The target was the BPL/LPL catalytic domain of putative lipoate-protein ligase A from Saccharomyces cerevisiae.

Target sequence: GPDNCRLLFYINDRCAVIGKNQNLWQEVDLAKLKSKNFELLRRFSGGGTVLHDLGNVNYSYLTSREKFETKFFNKMIIKWLNSLNPELRLDLNERGDIIQDGFKISGSAYKIAGGKAYHHATMLLNADLEQFSGLLEPSLPNNMEWESSGVHSVKSKIKNVGIITPNQFIAVVSERFQKTFKVDG

Starting minibinder sequence: MTREEILAEAVEIYRELVRVAGLSEVSQDPDKVLRVRAFFVDSYDNSLAFTLRLRPNPDSPEPIIEAKIA

All structures and changes in binding described here were computed, and none was checked by experiment.

## Step 1: Glu9Trp, Asp45Thr

The starting design served as the first reference. Glu9Trp replaced a helix residue salt-bridged to target Arg6, and Asp45Thr a second-strand residue that grazed target Gln178. The pair was predicted to be tolerated, without benefit, and was not kept. Trp9 lay against target Arg6 and Leu62, and Thr45 against target Lys182. The added packing may have offset the lost salt bridge.

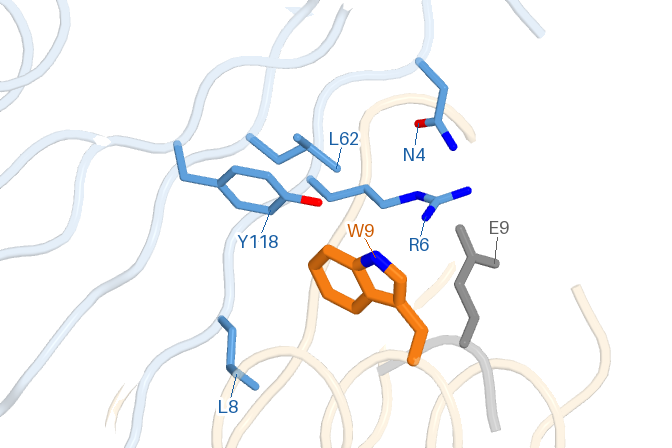
Glu9Trp near target Arg6 and Leu62, with the old side chain gray, the new one orange and target residues blue. Only one of the repeated predictions is pictured each time, with dashes for its possible hydrogen bonds; the text follows the consensus of the predictions, so the two can differ.

## Step 2: Leu34Asn, Asp42Ser

Both mutations lay in the binder's first strand. Leu34 had touched target Asn12, Cys15 and Leu41, while Asp42 had contacted target Arg6 and hydrogen-bonded to Asn4 and, through its backbone, Gln178. The modelled interaction got stronger, and this variant became the reference. Asn34 touched only target Leu41 and Ser42 only target Arg6, but binder Glu16 gained bonds to target Lys116 and Tyr118. This step alone could not divide the credit.

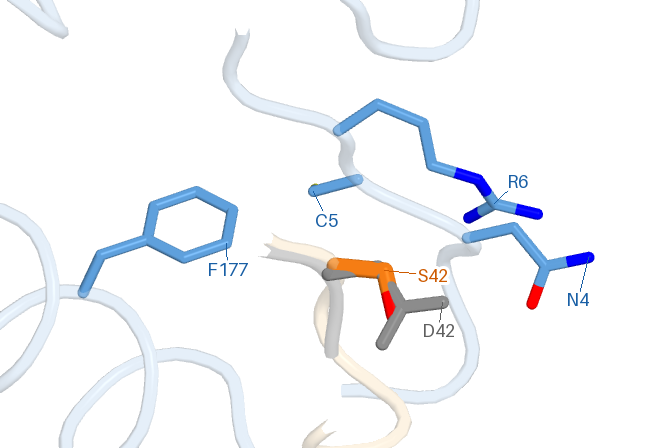
Asp42Ser beside target Asn4, Cys5 and Arg6.

## Step 3: Val20Leu, Gln28Lys, Phe39Lys

Val20, in the helix, had touched target Lys111, Ala113 and Tyr118. Loop residue Gln28 had hydrogen-bonded to target Leu40 and Arg42, and strand residue Phe39 had rested on target Phe9 and Ile170. The result was a predicted loss, so the reference stood. Leu20 lost target Ala113, Lys28 found no lasting partner, and Lys39 kept its backbone bond to target Phe9 but not the packing. Either lysine could plausibly have been costly.

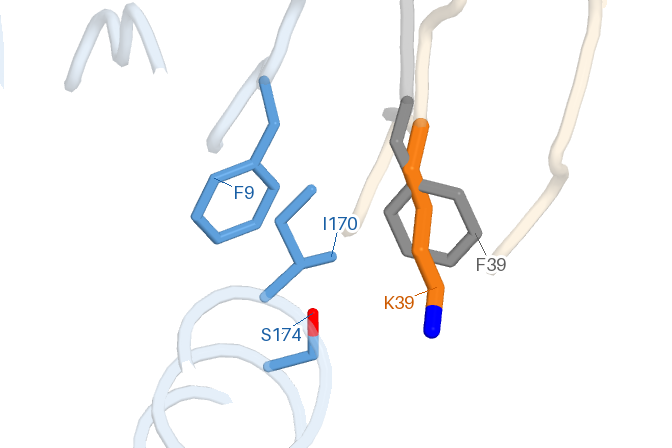
Phe39Lys with target Phe9, Ile170 and Ser174.

## Step 4: Val18Phe, Val26Gln

Helix residue Val18 had leaned on target Phe44, and loop residue Val26 had shared a backbone hydrogen bond with target Arg42. By the model, the variant was far less likely to bind, and it was dropped. Phe18 met target Tyr10 and Arg43, Gln26 bonded to target Glu39 and Leu40, and the binder shifted position. The larger side chains may not have fitted the earlier arrangement.

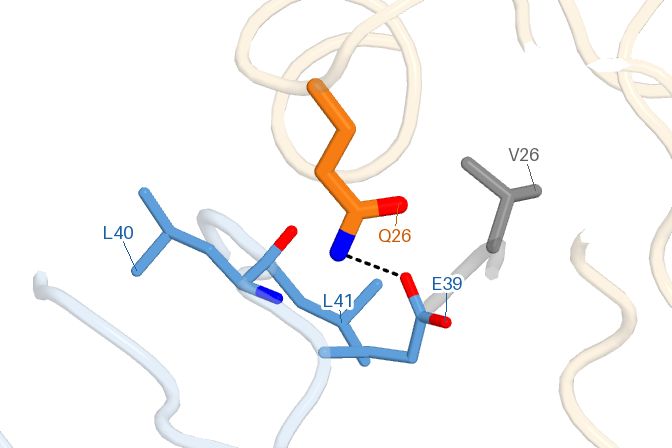
Val26Gln near target Glu39 and Leu40, with the old binder laid onto the new pose.

## Step 5: Leu17Phe, Asn34Ile, Pro61Phe

Leu17 in the helix had contacted target Ser60 and Tyr118, Asn34 target Leu41, and loop residue Pro61 target Phe44. Predicted binding stayed about level, leaving the reference unchanged. Phe17 sat against target Tyr10 and His120, Ile34 added target Glu39, and Phe61 stayed on target Phe44. Extra packing perhaps balanced the loss of binder Glu16's polar contacts.

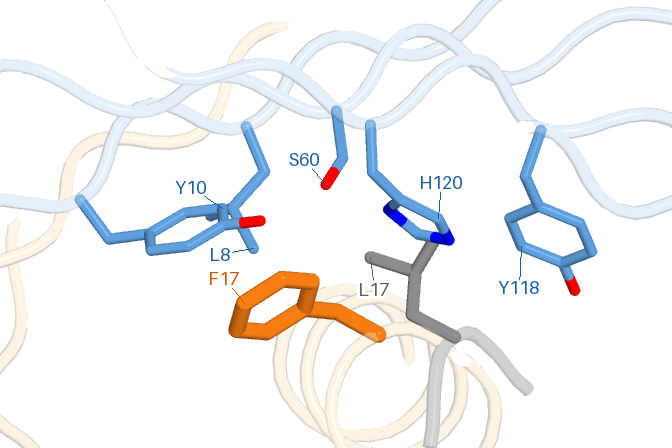
Leu17Phe among target Tyr10, Ser60, Tyr118 and His120.

## Step 6: Tyr14Ile, Tyr44Thr

Helix residue Tyr14 had touched target Leu8, and loop residue Tyr44 had lain against target Asn4 and Val183. Replacing both was predicted to be severely damaging, and neither mutation was kept. Ile14 still reached target Leu8, whereas Thr44 only brushed target Asp3 and Asn4. Threonine was probably too short to replace the ring, although the helix also lost contacts and either mutation could have contributed.

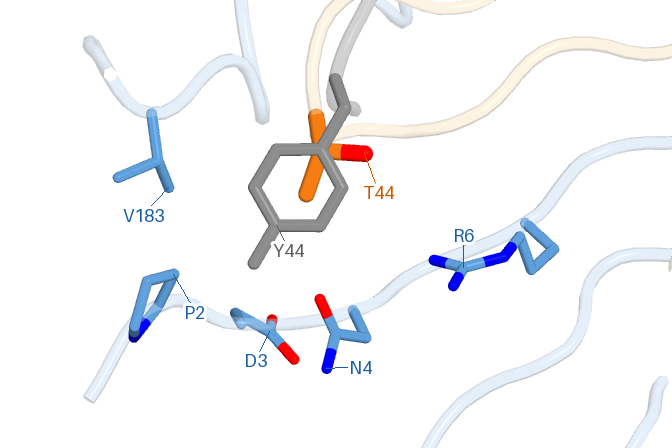
Tyr44Thr with target Asp3, Asn4 and Val183.

## Step 7: Arg37Leu

Arg37, midway along the first strand, had paired its backbone with that of target Ile11. This single mutation brought a large predicted loss and was rejected. The model could no longer place the binder reliably, so no new contacts could be read. Leucine can make the same backbone bond, which left the loss unexplained by the contacts.

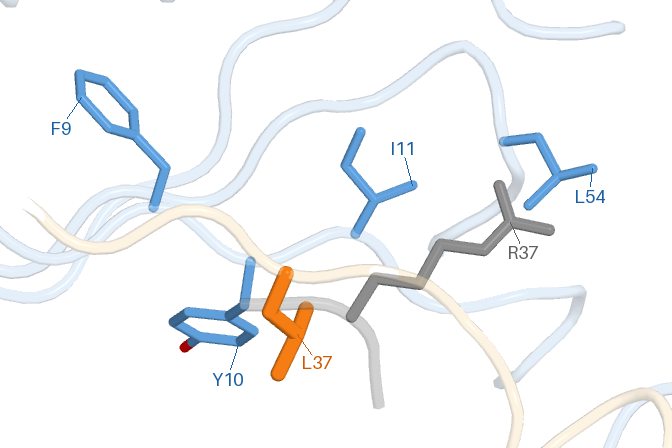
Arg37Leu near target Phe9, Tyr10 and Ile11.

## Step 8: Phe40Asn, Val41Leu, Ser43Met

Toward the end of the first strand, Phe40 had covered target Arg6 and Leu8. Val41 had paired with target Leu7 and nestled against Ser174, Phe177 and Gln178 of a target helix. In the following loop, Ser43 had hydrogen-bonded to target Asp3, Cys5 and Val183. The modelled interaction got much weaker, and the reference was retained. No dependable binding geometry emerged. Lost aromatic packing, crowding at position 41 and removal of the serine hydroxyl were all possible causes.

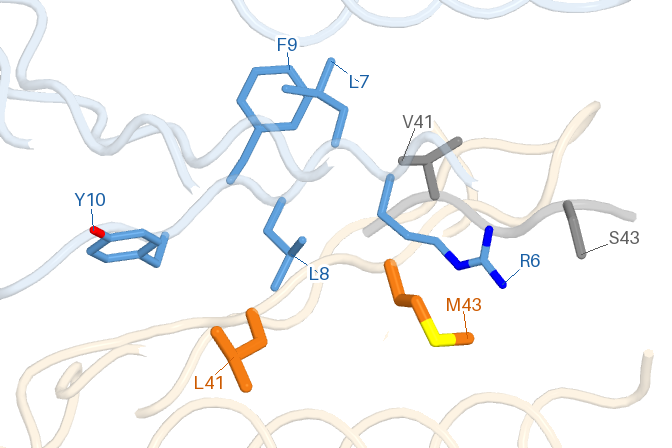
Ser43Met and Val41Leu near target Arg6, Leu7 and Leu8, with the old binder laid onto the new pose.

## Step 9: Val26Tyr, Ala38Phe, Asp45Glu

Val26 had made a backbone bond with target Arg42, strand residue Ala38 had scarcely reached target Leu8, Phe9 and Tyr10, and Asp45 had hydrogen-bonded to target Gln178. The combination was predicted to be damaging and was set aside. Tyr26 met target Phe44, Phe38 packed against target Leu8 and Tyr10, and Glu45 formed a salt bridge with target Lys182. These additions apparently did not repay the lost hydrogen bonds.

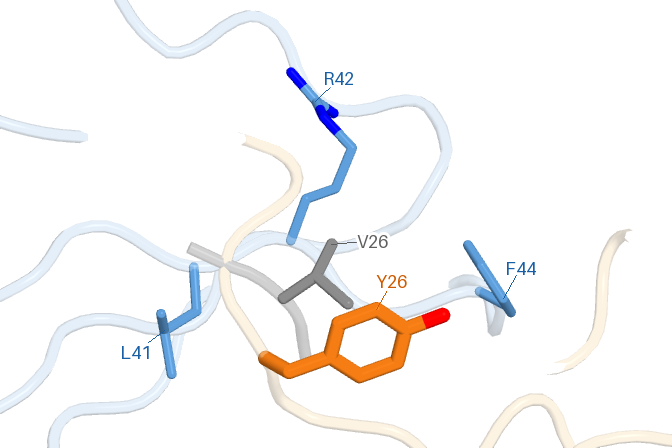
Val26Tyr beside target Leu41, Arg42 and Phe44.

## Step 10: Ala21Gln

Ala21, at the end of the helix, had offered only a backbone hydrogen bond to target Ser45. Glutamine gave a slight predicted gain and entered the reference. Gln21 preserved that bond and also reached target Lys111 and Tyr118. Its longer side chain probably covered a little more surface without disturbing its neighbours.

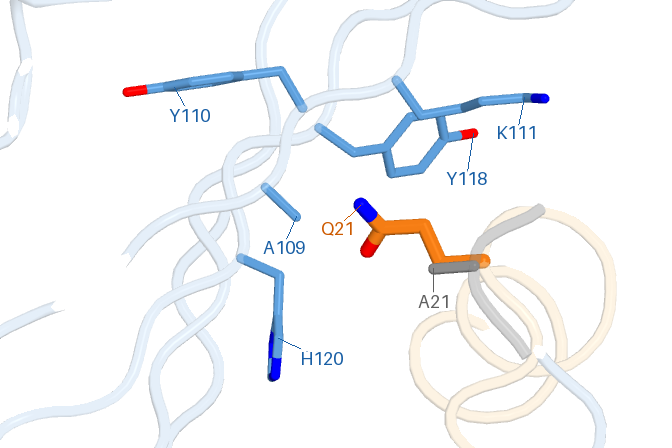
Ala21Gln with target Lys111, Tyr118 and His120.

## Step 11: Ser42Asp

Ser42, which had touched only target Arg6, was returned to aspartate. The modelled interaction was essentially unchanged, and the reference kept serine. Asp42 recovered its bonds to target Asn4 and Gln178, while binder Glu9 lost its own bond to target Asn4. This even trade suggested that position 42 had contributed little in step 2.

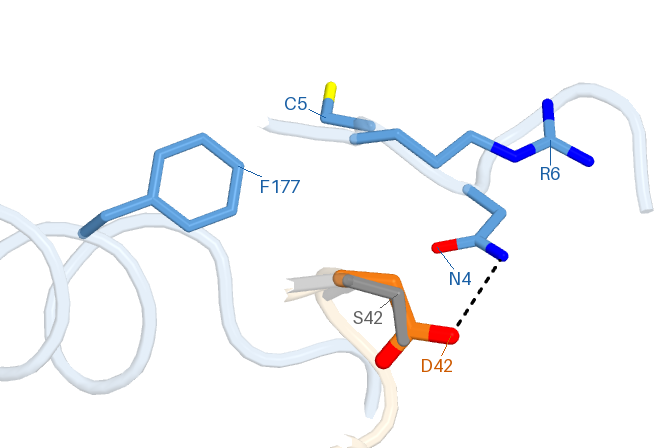
Ser42Asp next to target Asn4, Cys5 and Arg6.

## Step 12: Asn34Leu

Asn34, resting against target Leu41, was returned to leucine. The variant was less likely to bind, by the model, so asparagine stayed. Leu34 contacted target Asn12, Asp13 and Cys15, and binder Glu16 lost its bonds to target Lys116 and Tyr118. This pointed to Leu34Asn as the useful mutation in step 2. Leucine may have suited this largely polar patch poorly, though isoleucine, facing other residues, had been tolerated within step 5.

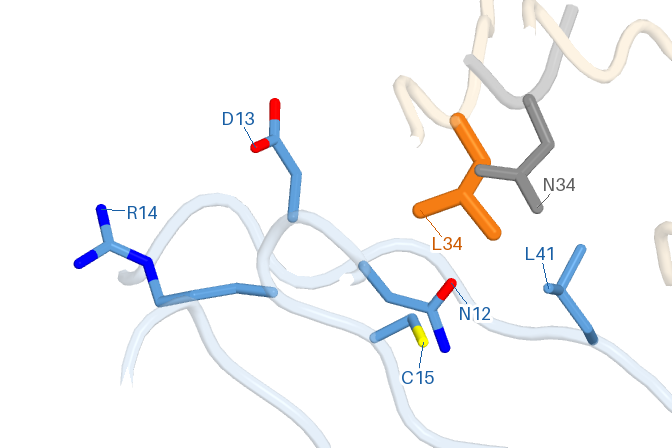
Asn34Leu among target Asn12, Asp13, Cys15 and Leu41.

## Step 13: Val20Gln, Arg37Gln, Ser42Asp

Val20 had packed against target Lys111, Ala113 and Tyr118, Arg37 had paired with target Ile11, and Ser42 had touched target Arg6. A predicted loss followed, and the set was discarded. Gln20 hydrogen-bonded to target Tyr110 and His120, Gln37 kept the backbone pairing, and Asp42 bonded as in step 11. Since Ser42Asp alone had been neutral, the cost probably lay with a glutamine, and step 7 made position 37 a candidate.

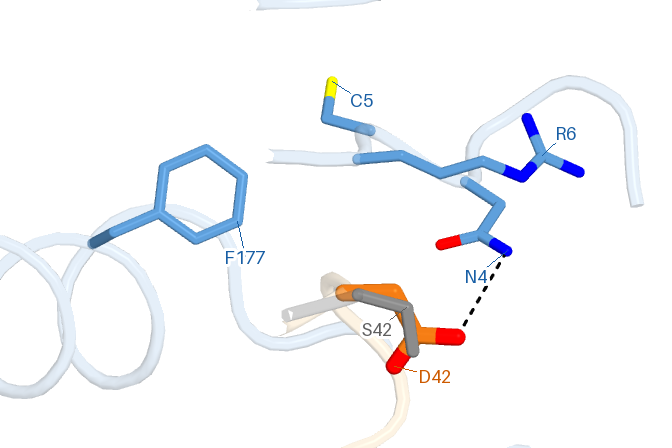
Ser42Asp with target Asn4, Arg6 and Phe177.

## Step 14: Val20Glu, Glu25Phe, Ser42Asp

Val20 again started against target Lys111, Ala113 and Tyr118, and Ser42 against target Arg6. Loop residue Glu25 had hydrogen-bonded to target Tyr10 and Asn12 and touched target Val17 and Leu41. Together the mutations were predicted to be advantageous, and all three passed into the reference.

Glu20 formed a salt bridge with target Lys111 and a hydrogen bond with target His120. Phe25 lay on target Glu39 and Leu41, and Asp42 regained its earlier bonds. Charge pairing at position 20 and nonpolar packing at position 25 were the likely contributors, but neither was tested alone.

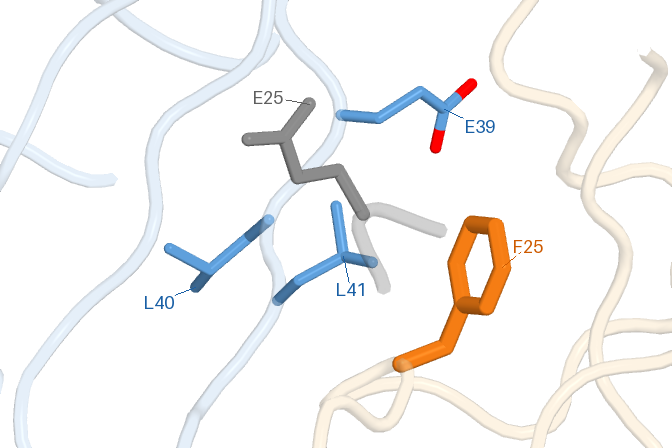
Glu25Phe near target Glu39, Leu40 and Leu41, with the old binder laid onto the new pose.

## Step 15: Val26Met

In the new reference, Val26 shared a backbone bond with target Leu40 and touched both it and target Leu41. Methionine was predicted to be tolerated but offered no advantage, so valine remained. Met26 held the same contacts and added target Arg42. Preserving the backbone pairing may have mattered more than the extra reach.

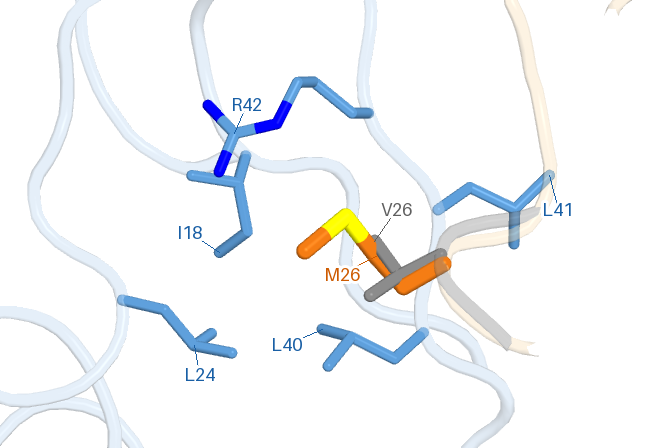
Val26Met alongside target Leu40, Leu41 and Arg42.

## Step 16: Asp42Val

Asp42 had hydrogen-bonded to target Asn4, touched target Arg6 and made a backbone bond to target Gln178. By the model, the variant was about as likely to bind as the reference, which was retained. Val42 gave up target Asn4 but kept the other partners. With aspartate, serine and valine faring alike, the side-chain hydrogen bond appeared dispensable.

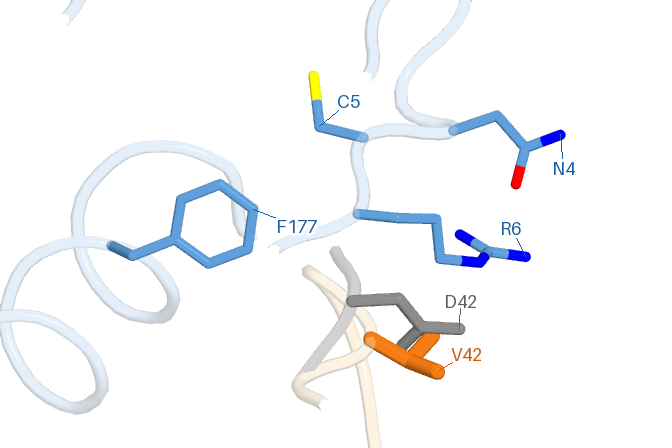
Asp42Val beside target Asn4, Cys5 and Arg6.

## Step 17: Ala38Ile

Ala38 in the first strand had touched target Tyr10. Enlarging it produced neither a predicted gain nor a loss, and alanine stayed. Ile38 reached target Leu8 as well, while binder Phe50 lost its contact there. One nonpolar contact may simply have replaced another.

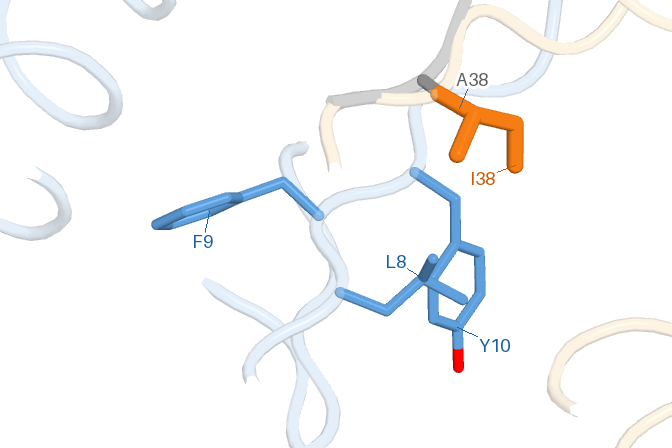
Ala38Ile with target Leu8, Phe9 and Tyr10.

## Step 18: Glu20Phe, Phe25Pro, Tyr44Glu

Glu20 had bonded to target Lys111 and His120, Phe25 had covered target Glu39 and Leu41, and Tyr44 had touched target Asn4 and Val183. The modelled interaction got weaker, and the reference held. Phe20 packed near the same partners without polar bonds, Pro25 met target Val17 and Leu41 through Arg43, and Glu44 added a bond to the backbone of target Gly1. Losing Glu20's salt bridge or either original aromatic ring could have been responsible.

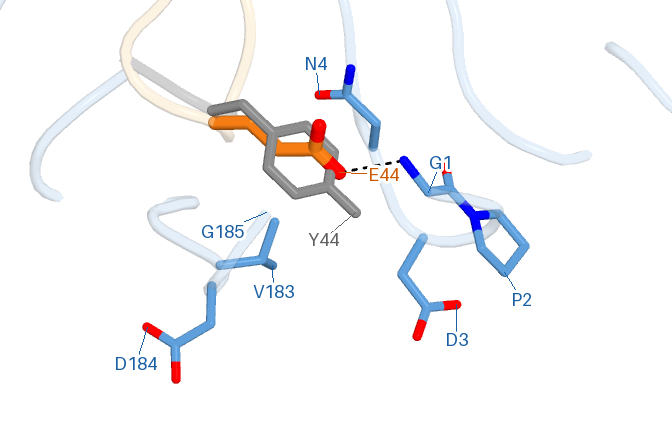
Tyr44Glu near target Gly1, Asn4, Val183 and Gly185.

## Step 19: Leu17Ser, Phe25Met, Asn34Leu

Leu17 had rested on target Tyr10 and His120, and Phe25 on target Glu39 and Leu41. Asn34 had hydrogen-bonded to target Asn12 and Asp13 and touched target Cys15. The mutations were predicted to be damaging and were not adopted. Ser17 bonded to target Tyr10, Met25 kept only target Leu41, and Leu34 packed without hydrogen bonds. Binder Glu20 also lost its salt bridge. The result agreed with step 12, though all three mutations may have shared the cost.

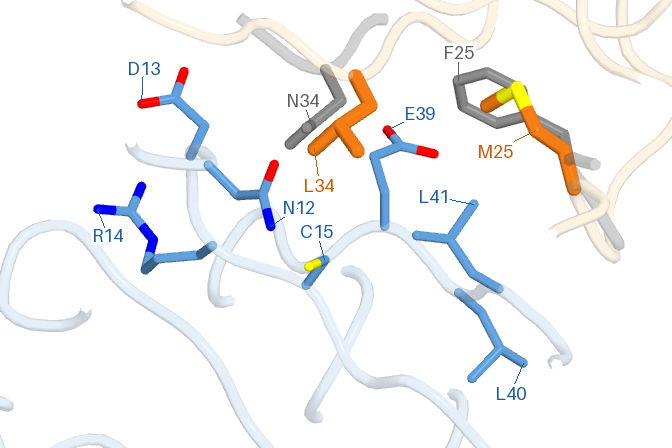
Asn34Leu and Phe25Met with target Asn12, Asp13, Cys15, Glu39 and Leu41.

## The final design

The best design was that of step 14, far more likely to bind than the start, by the model, and with a confidently predicted interface. It carried Val20Glu, Ala21Gln, Glu25Phe and Leu34Asn, with position 42 back at aspartate.

Final sequence: MTREEILAEAVEIYRELVREQGLSFVSQDPDKVNRVRAFFVDSYDNSLAFTLRLRPNPDSPEPIIEAKIA

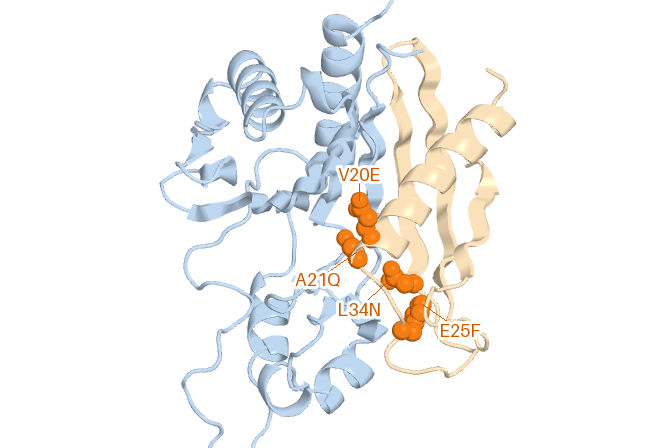
The whole final complex, with the target pale blue, the binder pale orange and side chains that differ from the start as orange spheres.

## What this target wants from a binder

The predictions favored a binder strand whose backbone, at positions 35, 37, 39 and 41, paired with target Asp13, Ile11, Phe9 and Leu7. Nonpolar Phe39 and Val41 on the binder packed against a target helix, followed by a small hydrogen-bonding Ser43 and an aromatic Tyr44. Variants changing these four lost predicted binding, though always in combination with other mutations. Single mutations gave firmer support for arginine at 37 and asparagine at 34, each over leucine.

On the binder helix, the favored designs set hydrophobic Ile13, Tyr14 and Leu17 over target Leu8 and Tyr10, with glutamine a slight help at 21. The best combined an acid at 20, facing target Lys111 and His120, with an aromatic ring at 25 on target Leu41. Binder position 42 accepted several small side chains, 26 accepted methionine, and 38 isoleucine.

The predictions argued against leucine at 34 or 37, and against combinations that stripped aromatic rings from the interface or broke the backbone pairing at binder position 26. Added bulk or extra contacts did not reliably bring a predicted gain.